The binder covers a patch of a bacterial nucleotidyltransferase where a leucine-rich strand is flanked by helices bearing many charged side chains. It is an antibody Fv with a heavy chain (HC) and a light chain (LC), each numbered sequentially. All structures and binding outcomes here are computed, not measured.

Target: MNKEFYSLDEKERKRIIDEIRKILQEEENIIFAYLYGSFLNALSFRDIDIGIYLNKIDEKNIEELELKMIKEISKKINLPFEIIDLRVLNYAKNSFLNNIFRTGLLLFTRDEKFLTDLIETTSLEAISNEYISYLSLKELLP

Starting binder: VH: QVQLVQSGAEVKKPGASVKVSCKAFGYSSNIDIIHWVRQAPGQGLEWVGWITMMSALTNYAQKFQGRVTMTRDTSISTAYMELSRLRSDDTAVYYCARLNQTLYAFDIWGQGTMVTVSS VL: DIQMTQSPSSVSASVGDRVTIACRASESVGNMLNWYQQRPGKAPQLLIYAASKLHSGVPSRFSGSGSGTDFTLTINSLQPEDFATYYCQQQDLWDSTFGGGTKLEIK

Each variant is built on the incumbent, the best design so far, and its swaps carry forward only if it ranks higher.

## HC N59S

Following HC N59S, the complex shows impaired predicted binding. In CDR-H2, Asn59 hydrogen-bonds to target Lys14. Serine may be too short to reach it, though the variant's pose is too uncertain to tell.

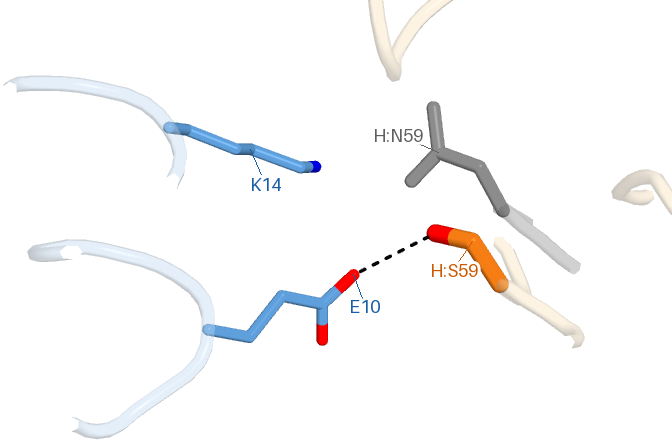
HC N59S, with the old side chain gray, the new one orange, and target Glu10 and Lys14 blue. The close-ups each come from a single predicted structure, whose polar contacts are dashed; the description keeps to bonds found in a majority of the models.

## HC S28D

HC S28D modifies CDR-H1, and predicted affinity holds about steady. Neither serine nor aspartate keeps a target contact, so the added charge apparently finds no partner. Elsewhere, HC Ile31 leaves target Phe101 and HC Leu103 leaves target Glu112.

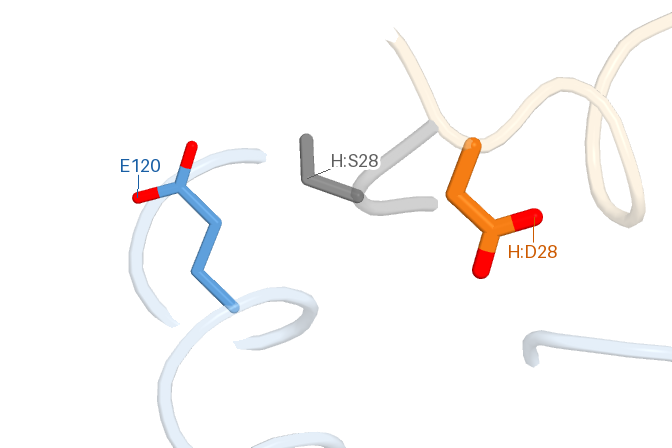
HC S28D with target Glu120.

## HC M54W

The HC M54W variant is expected to associate less readily than the incumbent. Met54 in CDR-H2 rests against target Arg102. A rigid indole may not fit where flexible methionine does, but no reliable pose emerges to confirm this.

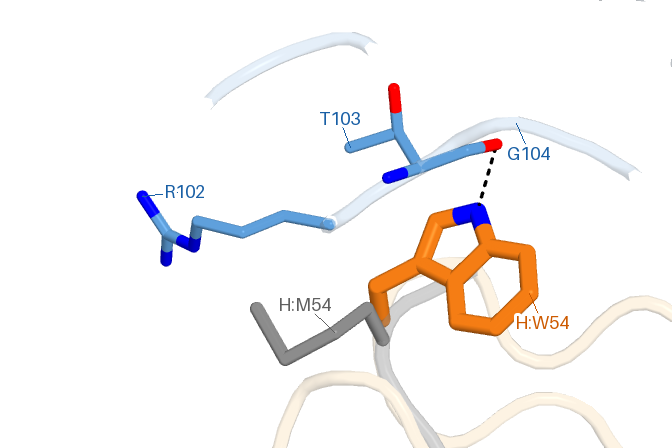
HC M54W with target Arg102, Thr103 and Gly104.

## LC W94D

Adding LC W94D should make binding weaker. Trp94 in CDR-L3 lies across target Lys14, Ile17 and Leu105 and hydrogen-bonds to Asp18. The variant cannot be placed with confidence, but aspartate plausibly gives up that nonpolar cover and repels Asp18.

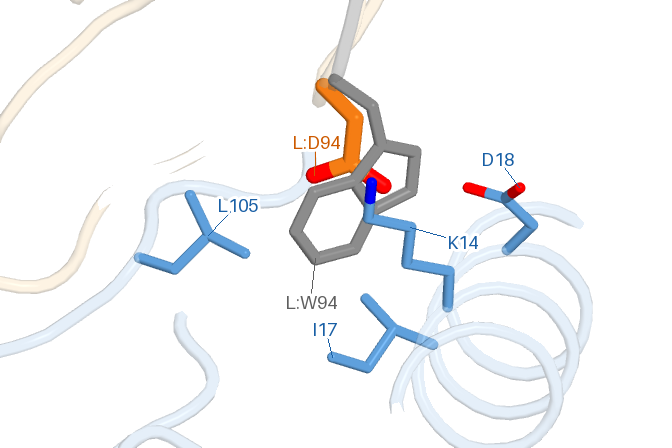
LC W94D laid onto the earlier pose, with target Lys14, Ile17, Asp18 and Leu105.

## HC S55Y

Modelled binding after HC S55Y is worse than the incumbent's. Ser55 in CDR-H2 only grazes target Asn41 and Thr103. Tyrosine may be too bulky here, although its placement is unresolved.

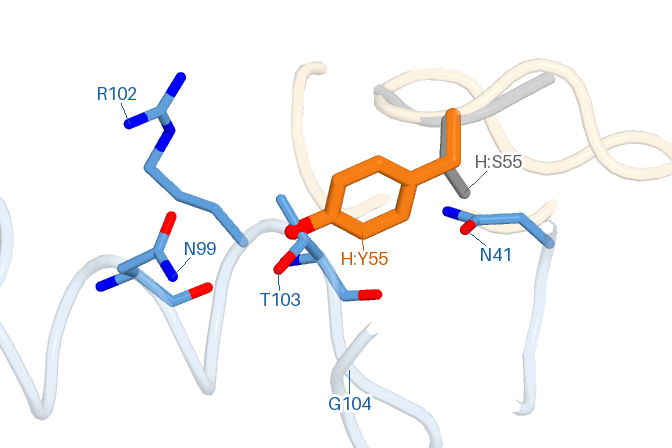
HC S55Y laid onto the earlier pose, with target residues including Asn41, Arg102 and Thr103.

## HC D32S

Following HC D32S, computed binding is essentially unchanged. Asp32 in CDR-H1 has no stable partner, and serine just brushes target Arg102. HC Ser55 gains contact with target Asn41 while HC Ile31 and Leu103 lose their packing, changes that may offset each other.

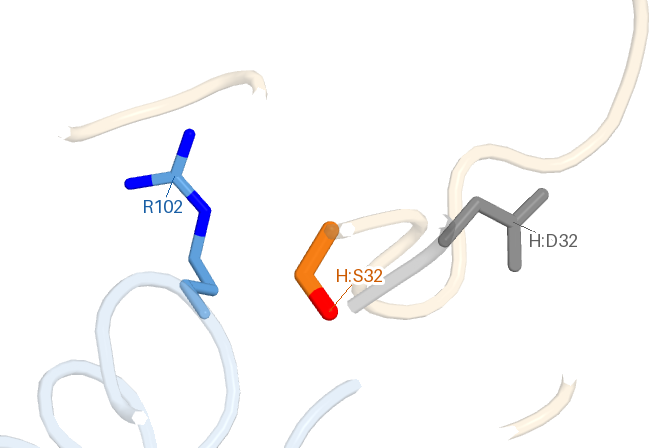
HC D32S with target Arg102.

## LC W94M

With LC W94M, predicted affinity falls. Methionine stays nonpolar but lacks the broad ring that covers target Lys14, Ile17 and Leu105, and the donor for Asp18. The pose is uncertain, but the outcome suggests that hydrophobicity alone is insufficient.

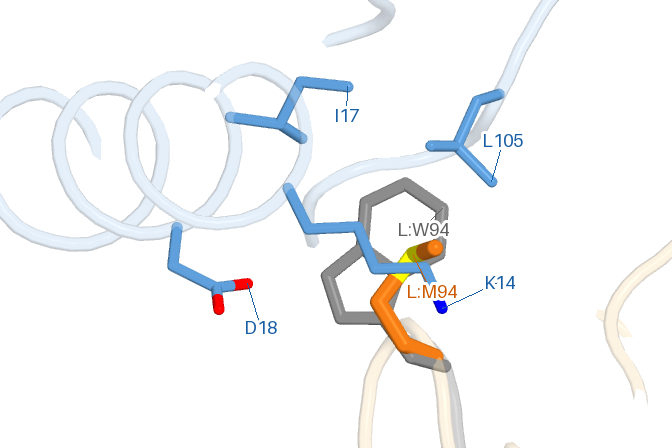
LC W94M laid onto the earlier pose, with target Lys14, Ile17, Asp18 and Leu105.

## HC N59Y and L103Y, LC L93Y and W94R

The variant combining HC N59Y and L103Y with LC L93Y and W94R should associate less readily than the incumbent. The swaps replace HC residues touching target Lys14 and Glu112, and LC residues covering Lys14, Ile17, Arg21, Leu105 and Leu107. No dependable pose results. Arginine near target Lys14 could be unfavorable, but no single swap can be blamed.

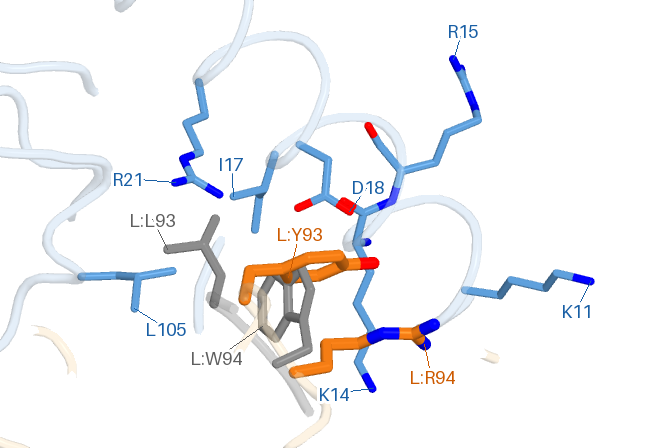
LC L93Y and W94R laid onto the earlier pose, with target residues including Lys14, Ile17 and Arg21.

## LC M32Y

Adding LC M32Y should make binding tighter, and the swap is kept. In CDR-L1, methionine skims target Arg21, whereas tyrosine lightly touches Gln25 and Phe108. HC Ile31 also loses contact with target Phe101 and Arg102, so the contacts do not readily explain the gain.

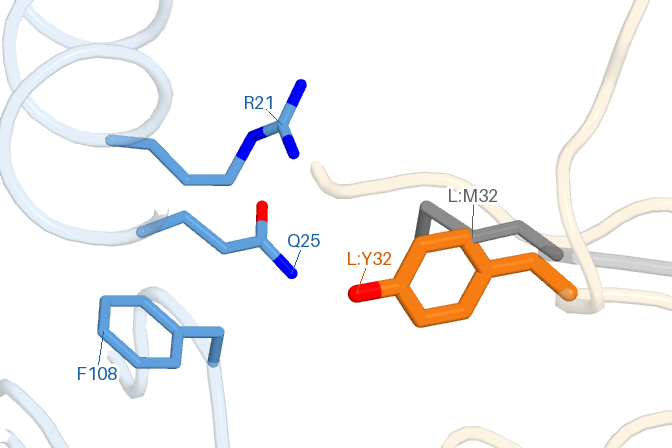
LC M32Y with target Arg21, Gln25 and Phe108.

## HC Y104F

Predicted binding after HC Y104F is better than the incumbent's, so it carries forward. The CDR-H3 ring still lies on target Leu106, but both it and HC Gln101 lose hydrogen bonds to that residue's backbone. LC Tyr32 now presses against and hydrogen-bonds to target Arg21, which may more than compensate.

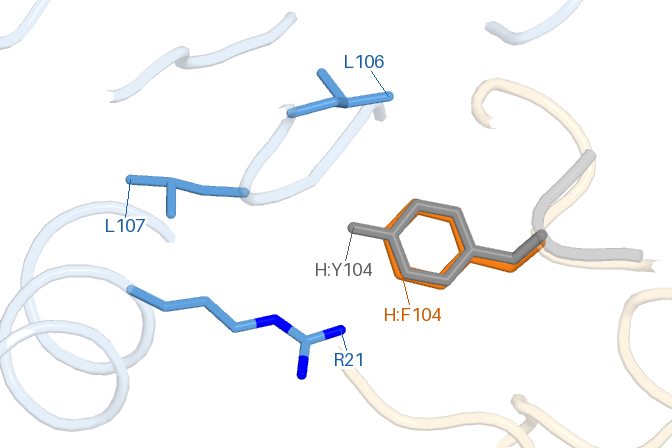
HC Y104F with target Arg21, Leu106 and Leu107.

## HC N30L and I33Y

Following HC N30L and I33Y, the complex shows improved predicted binding, and both CDR-H1 swaps stay. The pose shifts, and position 30 moves from target Ile119 to Thr116. Where Ile33 had no lasting contact, Tyr33 lies on target Leu105 and hydrogen-bonds to the Leu106 backbone.

HC Ser55 and Leu57 also engage target Thr103 through Leu105, while HC Thr102 releases target Glu112, Leu115 and Thr116. A better grip on the strand may explain the gain, though neither swap is tested alone.

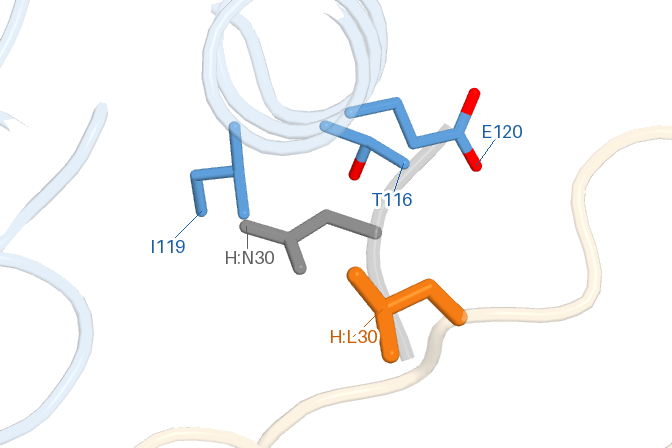
HC N30L, with the old binder laid onto the new pose, and target Thr116, Ile119 and Glu120.

## HC R98S and L99M

HC R98S and L99M modify CDR-H3, and modelled affinity stays about level. Arg98's salt bridge and Leu99's faint contact with target Glu112 both disappear. The pose shifts, costing HC Tyr33 and Ser55 their bonds to the target backbone. HC Thr102 regains target Leu115 and Thr116, perhaps balancing the losses.

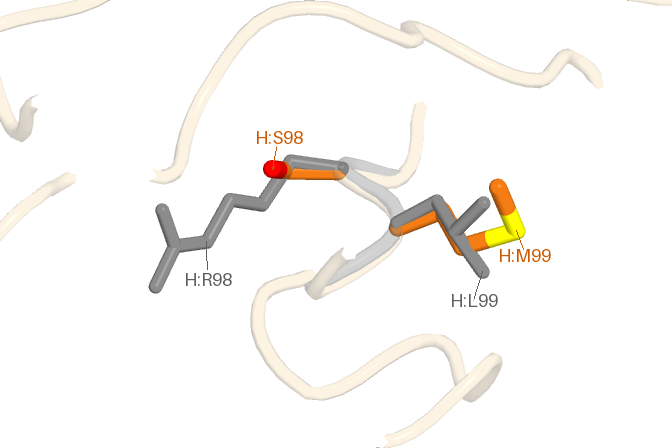
HC R98S and L99M, with the old binder laid onto the new pose.

## HC L30I and M54D

The variant with HC L30I and M54D is predicted to associate far less readily than the incumbent. Position 30 loses target Thr116, and position 54 trades packing against target Ile119 for a salt bridge with Arg102. As the pose shifts, HC Tyr33 and Ser55 lose their bonds to the target backbone. The previous variant tolerates losing those bonds, so lost packing or the cost of desolvating aspartate may matter more.

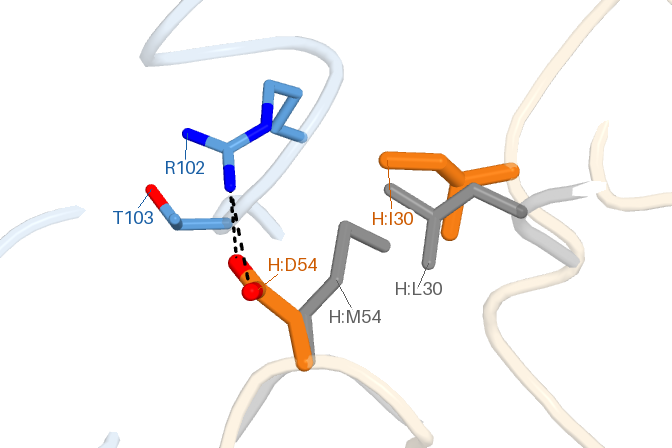
HC L30I and M54D, with the old binder laid onto the new pose, and target Arg102 and Thr103.

## HC F104Y

Adding HC F104Y should tighten binding, and this reversal is kept. The ring now sits against target Arg21, and restoring the hydroxyl adds a hydrogen bond to the Leu107 backbone. HC Leu30 also gains target Glu120. The hydroxyl's value seems to depend on the pose, which has shifted since its removal.

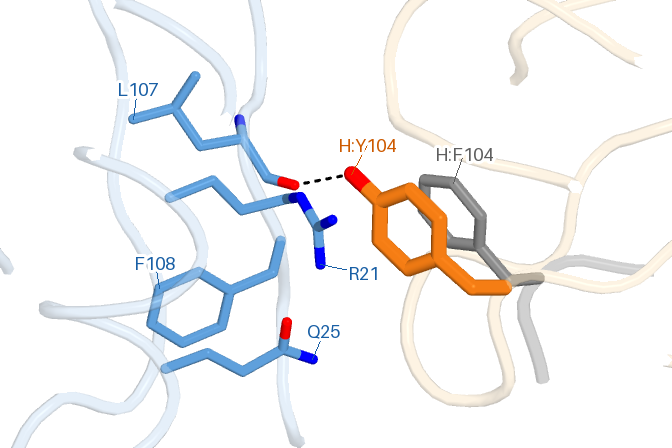
HC F104Y with target Arg21, Gln25, Leu107 and Phe108.

## HC L57V and LC Y32K

Computed binding after HC L57V and LC Y32K is on par with the incumbent's. Valine preserves the CDR-H2 contact with target Leu105. Lysine replaces a ring resting on target Arg21 and Lys22 with a positive charge near Arg21. New contacts, HC Met54 with target Phe101 and LC Leu93 with target Leu107, may offset the repulsion.

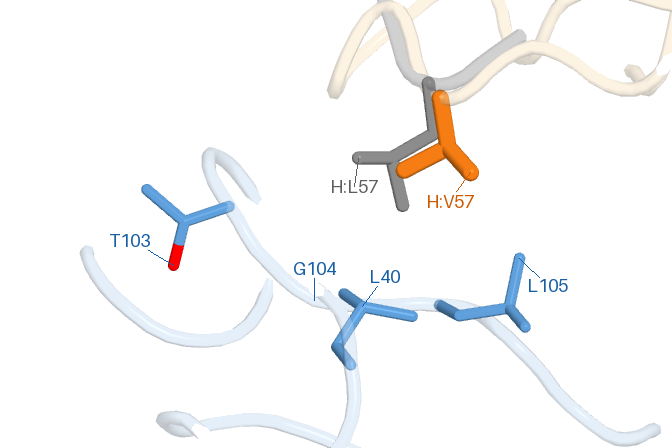
HC L57V with target Leu40, Thr103, Gly104 and Leu105.

## LC W94E

Following LC W94E, predicted binding is impaired. Glutamate still touches target Lys14 but loses tryptophan's hydrogen bond to its backbone and the cover over Ile17 and Leu105. Added contacts from neighboring LC Asp92 and Leu93 apparently cannot make up the difference.

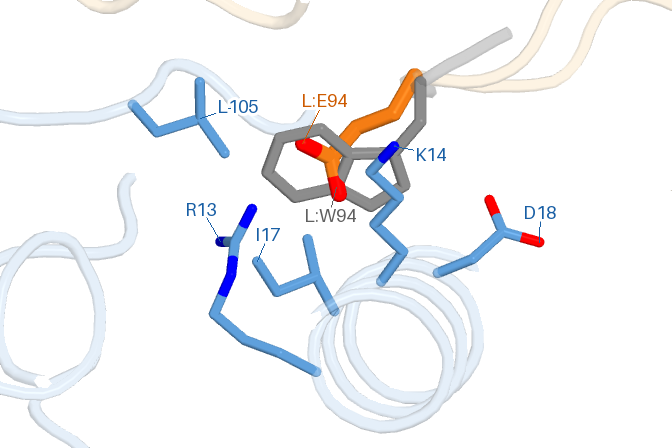
LC W94E with target Arg13, Lys14, Ile17, Asp18 and Leu105.

## HC L30V, M54L and S55P, LC Y32E

With HC L30V, M54L and S55P plus LC Y32E, predicted affinity rises, and all four swaps stay. HC position 30 moves from target Glu120 to Thr116, and position 54 from Ile119 to Arg102. HC Pro55 gives up serine's bond to the target Gly104 backbone but nestles against Arg102 and Thr103.

LC Glu32 replaces ring packing with salt bridges to target Arg21 and Lys22, despite sitting near Asp18. Charge pairing and compact nonpolar contacts both plausibly help, but their shares cannot be separated.

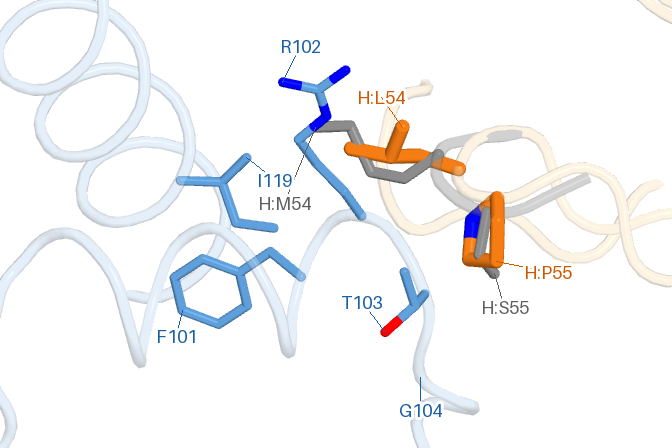
HC S55P and M54L with target Phe101, Arg102, Thr103, Gly104 and Ile119.

## What the target wants

This last variant is the best overall, with far better predicted binding than the start and a confidently modelled interface. Its net swaps are HC N30V, I33Y, M54L and S55P, and LC M32E.

Final binder: VH: QVQLVQSGAEVKKPGASVKVSCKAFGYSSVIDYIHWVRQAPGQGLEWVGWITMLPALTNYAQKFQGRVTMTRDTSISTAYMELSRLRSDDTAVYYCARLNQTLYAFDIWGQGTMVTVSS VL: DIQMTQSPSSVSASVGDRVTIACRASESVGNELNWYQQRPGKAPQLLIYAASKLHSGVPSRFSGSGSGTDFTLTINSLQPEDFATYYCQQQDLWDSTFGGGTKLEIK

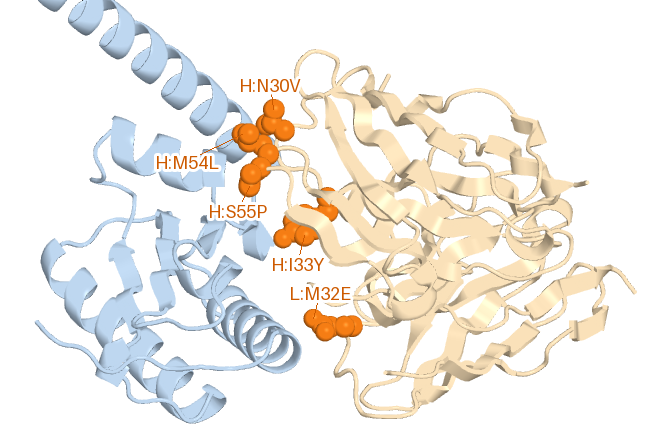
The final complex, with the target pale blue, the binder pale orange, and side chains that differ from the start as orange spheres.

The predictions favor tryptophan at LC 94, spanning target Lys14, Ile17 and Leu105, with HC Asn59 hydrogen-bonding to Lys14. In the final pose they favor tyrosines at HC 33 and 104, which combine ring packing with bonds to the target strand's backbone. HC Ile31 adds nonpolar cover between strand and helix, and HC Gln101 and Thr102 bond to the backbone of target Thr109.

Modestly sized nonpolar residues at HC 30, 54 and 55 and an acid at LC 32 are favored as a set. The predictions argue against replacing LC Trp94, shortening HC Asn59 or, at least in the starting pose, putting large aromatics at HC 54 or 55. They weigh most heavily against pairing HC Ile30 with Asp54, despite the salt bridge it makes.